# Pairing a minibinder with the strand edge of a fungal ABM domain

An exposed β-strand edge poses an awkward chemical problem. Its backbone offers hydrogen bonds to any partner that can hold the right register, while its side chains mix positive charge, negative charge and hydrocarbon. Here that edge, with neighboring helices, belongs to an ABM domain-containing protein from Cladophialophora. All structures and binding outcomes below are computed predictions, with no assay behind them.

Target sequence: MSKALQIPHEGITFHVTYKIDPSNVDKFIEALRPAWEATCNMPECIYFDVFHFSSEPGTFRITEVWNRDMEWIEENHVAKDHYQRYRNAIGSIVLKREFEILDRLQKWSIVKKGYLEGSVKTKDEL

Starting minibinder, 63 residues: MLRELVRAALRNGSAEVTTPNARLRLEPDPRNPGRPFRFTFEARDPDSDDARIIRRVLLYLPV

Predicted structure:
């Protein structure tokens, strides 16, 4: 494999895929909202986005980039009430959860000026 | 039981537990054996007793 795939980087990227029965989508979104709000307040989470598979209703992907290692995230995010309440609230409706850890190849990353226009509010705007 | 599954996965490269209503699979990171690379939970009945037990253990894994 080329040297481009061996470039060390700090932090961790998660892809978490949830399969929810379409009848439970509203319940999933409402449980996610407070966890999302708390995560948005954490400067250590430098990217967070939520995607839905239009070809597979009820299937969501959340992508997160953290500038901390797994041990820190476990102690300061996963173990905290905001995350535990979310996990407990959705447990009965999750048909599948797939969690993957990835390395970000940072020099390939780009975010254009319009990405957040009209679709995302900061905590101060909520 | 589930701790032993996790240890076996880390030693052997992967592990899977299947119960009547749920399935858990762990694929460890070969560069970091104490950490899963991919972690998959499926539940036919997420409210079942066996699915709830598996799910609670997931809260304590280092992922």

The binder's third strand runs antiparallel to target residues L95 through I101, and its second helix lies near target R87 and G91. Each variant carries substitutions in the binder, made on the running best and compared with it.

## 1. T40D+L61K+V63Y

Strand residue T40 hydrogen-bonds to target E98, terminal V63 rests against target F99, and loop residue L61 has no consistent partner. Applied to this binder, T40D+L61K+V63Y is predicted to be strongly detrimental to binding. No reliable complex emerges. Aspartate beside E98 could be repulsive, but the three effects cannot be separated.

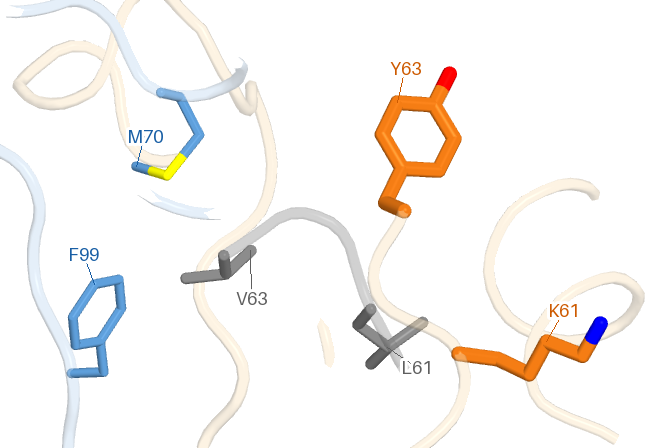
V63Y and L61K overlaid on the earlier pose near target M70 and F99, with old side chains gray, new ones orange and target residues blue. These views use one predicted model apiece and draw its polar contacts as dashes; the text counts only contacts that most of the models share.

## 2. P46I+R55L+L59S

Loop residue P46 sits against target S92 and L95. In the second helix, R55 touches target G91 and hydrogen-bonds to its backbone, while L59 leans on target R87. This variant gives a large predicted affinity loss, and its placement becomes uncertain. Leucine cannot replace arginine's side-chain hydrogen bond, though losing the rigid proline or the bulk of L59 may matter as much.

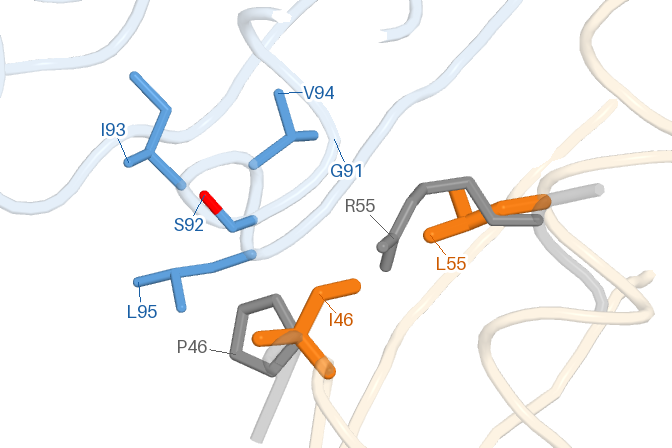
P46I and R55L beside target G91, S92, I93, V94 and L95.

## 3. F37R

F37, at the start of the third strand, pairs with target I101 through the backbone. Against the target, F37R is predicted to perform far better, and it becomes the running best. R37 keeps the pairing and adds contact with I101, plausibly through its aliphatic stem. Elsewhere, binder R35 reaches target E71, and binder T40 trades its hydrogen bond to target E98 for simple contact.

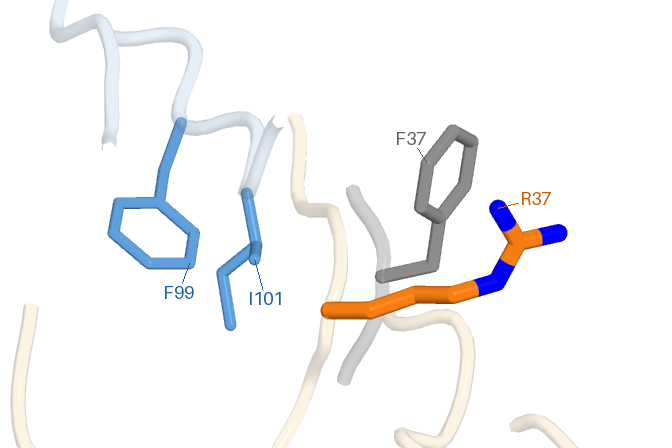
F37R with target F99 and I101.

## 4. D47R

D47 lies in the loop after the third strand, against target S92. The predicted binding verdict on D47R is much worse, with no dependable docking. Reversing the charge may disturb the loop in this particular background, but the contact with S92 does not explain so large a change.

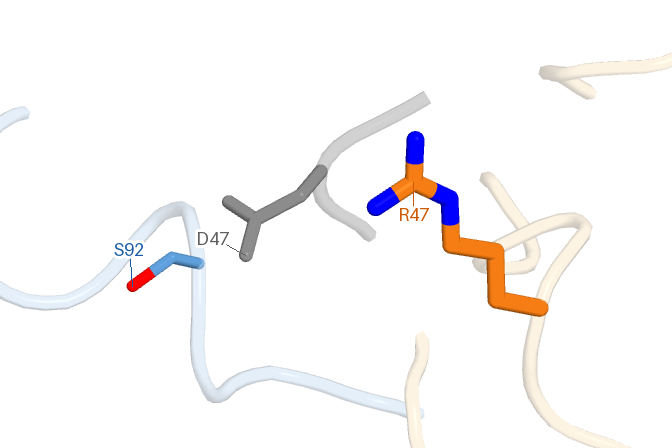
D47R overlaid on the earlier pose beside target S92.

## 5. R7Y+F39M+F41I

R7, in the first helix, forms a salt bridge with target E74. F39 and F41 pair with the target strand and both touch its R97, with F39 also covering target F99. Together the substitutions are predicted to be very harmful to binding, and the complex is left unresolved. Tyrosine cannot make the salt bridge, but its share of the loss is unknown because the strand changes too.

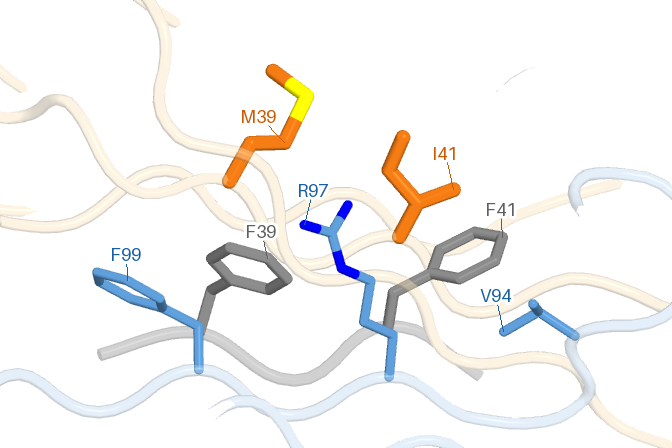
F39M and F41I overlaid on the earlier pose near target V94, R97 and F99.

## 6. R31M+L58A+L59I

Loop residue R31 forms a salt bridge with target D103. The helix backbone hydrogen-bonds to target R87 at L58 and to target Q84 at L59, which also touches both. Predicted affinity falls steeply, and no convincing arrangement remains. Removing a charge, shortening a leucine and putting a β-branched residue in a helix are all plausible costs.

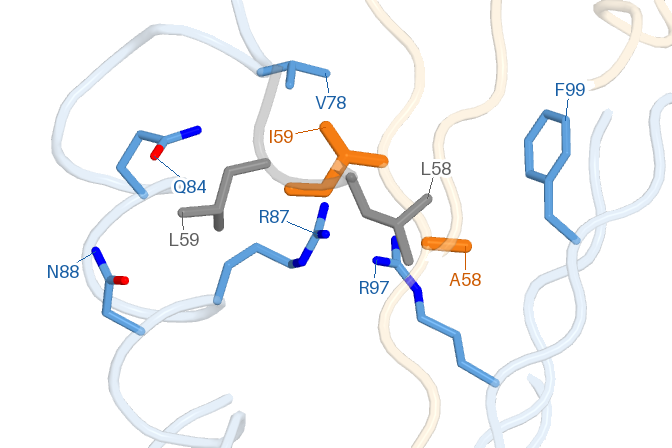
L58A and L59I overlaid on the earlier pose among target V78, Q84, R87, N88, R97 and F99.

## 7. F41E

F41 pairs with the backbone of target R97 and lies against that residue. The F41E variant is predicted to perform on par with the running best and is not carried forward. Glutamate keeps the pairing and forms a salt bridge with R97, which may just repay the lost aromatic contact.

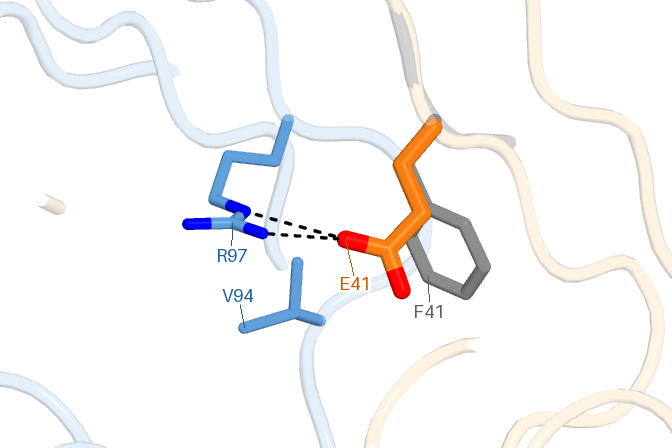
F41E with target V94 and R97.

## 8. L58A

L58, near the end of the second helix, hydrogen-bonds through its backbone to target R87. Binding is predicted to worsen sharply with L58A, and the binder finds no trustworthy position. Alanine has the same backbone, so the leucine side chain probably supports local packing or holds the helix in place. This substitution alone could account for variant 6.

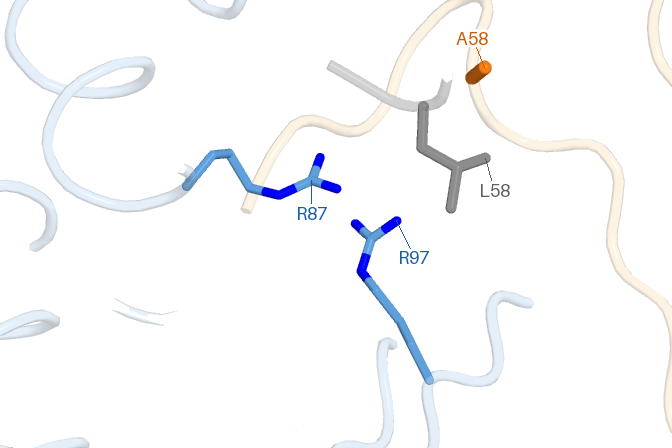
L58A with target R87 and R97.

## 9. D29E+F41L+D47F

Loop residue D29 grazes target I101, F41 pairs with and touches target R97, and D47 meets target S92. In this binder, the combination is predicted to be highly detrimental. With no credible complex, the cause stays open. D47 is again replaced, which makes it a suspect, though nothing isolates it here.

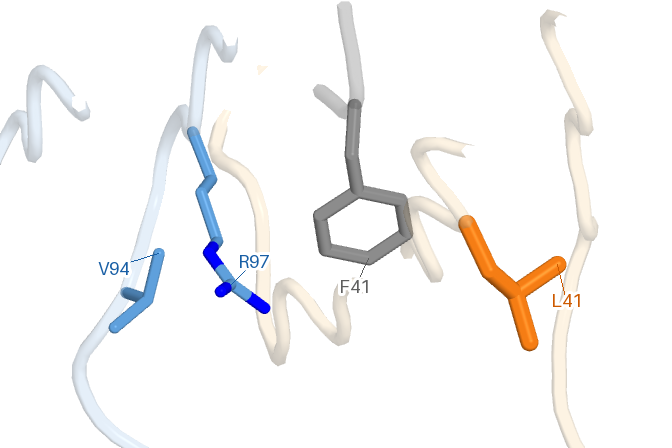
F41L overlaid on the earlier pose near target V94 and R97.

## 10. E42P

Strand residue E42 lies along target K96 and forms a salt bridge with it. E42P brings a large predicted loss of affinity, leaving the binding mode undefined. Proline removes the charge and the backbone NH, and probably distorts the strand between binder F41 and A43, both of which pair with the target.

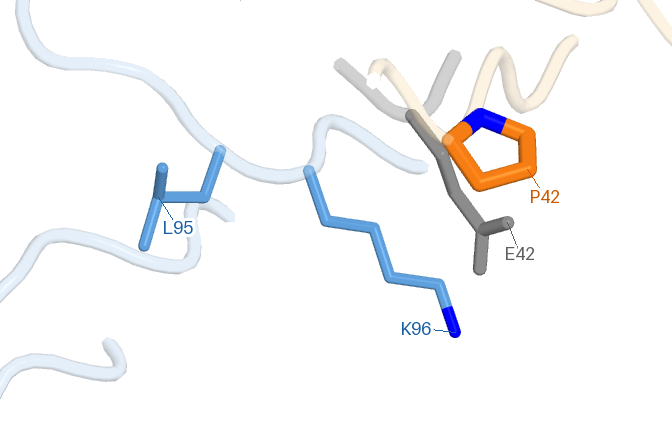
E42P overlaid on the earlier pose beside target L95 and K96.

## 11. E42Y+R55Q+V63W

E42 bridges to target K96, and R55 hydrogen-bonds to the backbone of target G91. V63 touches target F99 while its backbone hydrogen-bonds to target R87 and R97. The variant is predicted to perform far worse than the running best and cannot be placed reliably. A lost salt bridge, a shorter donor and a bulky terminus could each contribute.

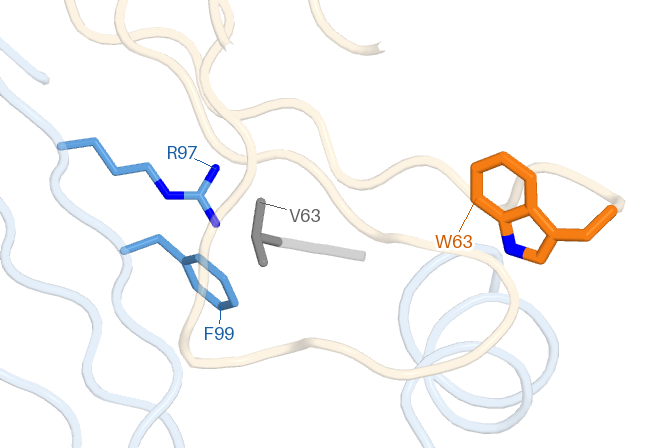
V63W overlaid on the earlier pose near target R97 and F99.

## 12. V17I+F39V+F41E

V17, in the first strand, has no lasting target contact. F39 and F41 pair with target F99 and R97, respectively, and lie against that same stretch. The predicted verdict is improved binding, and all three substitutions join the running best.

I17 stays off the interface. V39 and E41 keep only their backbone pairing, without the salt bridge of variant 7. Binder R38 gains contact with target E98, and binder T40 recovers its hydrogen bond there, while the contacts of R35 with target E71 and R37 with target I101 fade. Strand-favoring valine may help the sheet settle. F41E alone was neutral, which suggests that its companions matter, but neither is isolated.

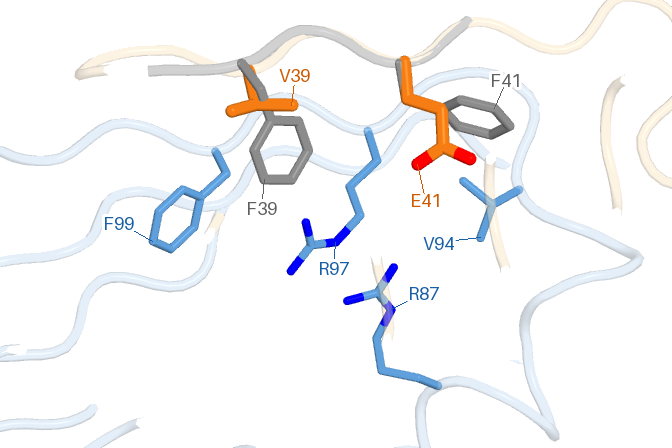
F41E and F39V with target R87, V94, R97 and F99.

## 13. E42D+D47R+V63T

E42 holds its salt bridge to target K96, while D47 now only brushes target S92, and V63 skims target R97 and F99. The combination is predicted to be neutral for binding and is not kept. D42 touches K96 without the salt bridge, and R47 settles against S92. T63 touches F99 and makes backbone hydrogen bonds to target Y83 and R97, so gains may offset losses. The cost of D47R in variant 4 evidently depends on context.

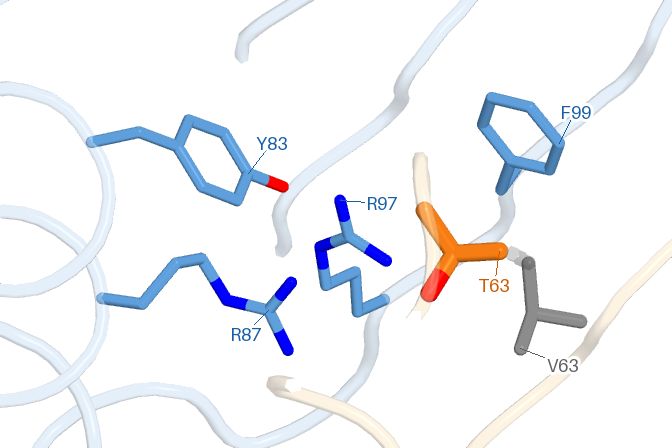
V63T with target Y83, R87, R97 and F99.

## 14. A15G

A15 sits in the first strand without a regular target partner. A15G leaves predicted affinity about level, and the running best stands. Glycine makes no persistent contact either, so this methyl group appears dispensable.

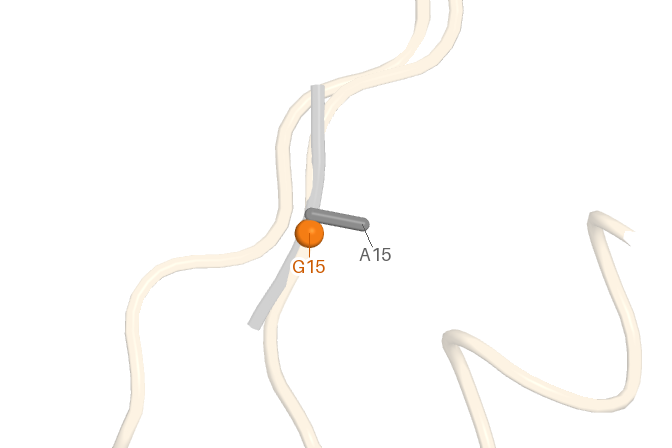
A15G, with no target residue close enough to draw.

## 15. P36I

P36, in the loop entering the third strand, only grazes target I101. The P36I variant is predicted to perform far worse than the running best. Isoleucine makes the same faint contact, so the contacts do not explain the loss. Proline may be needed to shape the loop ahead of the pairing strand.

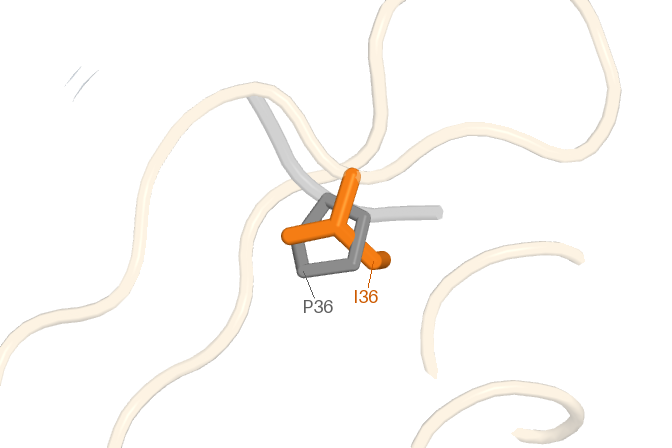
P36I, with no target residue close enough to draw.

## 16. E42D

E42 lies against target K96, joined to it by a salt bridge. With E42D alone, predicted binding is much worse. Aspartate still touches K96 but loses the bridge, probably because it is a methylene shorter. A salt bridge from binder R7 to target E74 and a backbone hydrogen bond from binder V63 to target R87 appear without making up the loss. In variant 13, D47R, V63T or both presumably compensated.

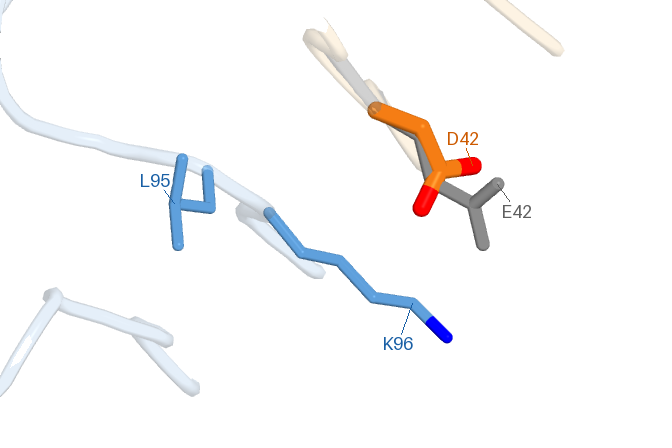
E42D with target L95 and K96.

## What this target wants from a binder

The overall best is variant 12, carrying V17I+F37R+F39V+F41E. It is predicted to bind far better than the start, with a confidently modelled interface.

Final sequence: MLRELVRAALRNGSAEITTPNARLRLEPDPRNPGRPRRVTEEARDPDSDDARIIRRVLLYLPV

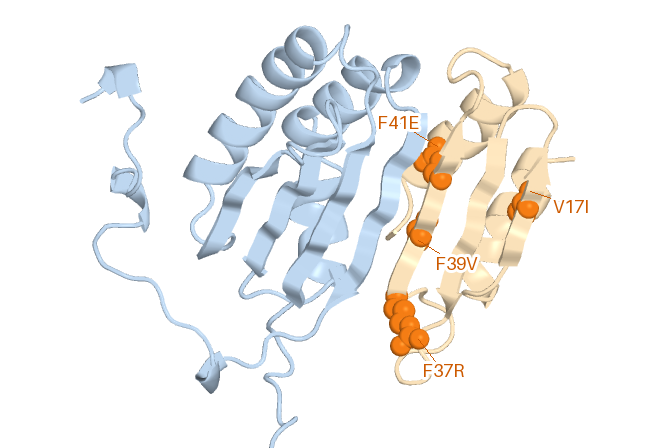
The whole final complex, with the target pale blue, the binder pale orange and side chains that differ from the start as orange spheres.

The predictions favor an unbroken strand in which binder positions 37, 39, 41 and 43 pair with the backbones of target I101, F99, R97 and L95. These positions need no aromatic rings. Arginine at 37 gives the clearest gain, and valine at 39 with glutamate at 41 works alongside I17. The intervening side chains complement the target: R38 bridges to its E100, T40 hydrogen-bonds to its E98, and position 42 favors glutamate's full reach to its K96.

Around the strand, the final model has binder R31 and R35 bridging to target D103 and E74. Binder P46 rests on target S92 and L95, R55 hydrogen-bonds to target G91, and L59 and Y60 meet target R87 and Q84. Most of these were changed only in combination or not at all, so their individual worth is uncertain.

The predictions argue against proline or an uncompensated aspartate at binder position 42, and against replacing D47 with arginine on its own, at least in the background tested. They also favor keeping L58 and P36, whose side chains seem to do more than their target contacts suggest.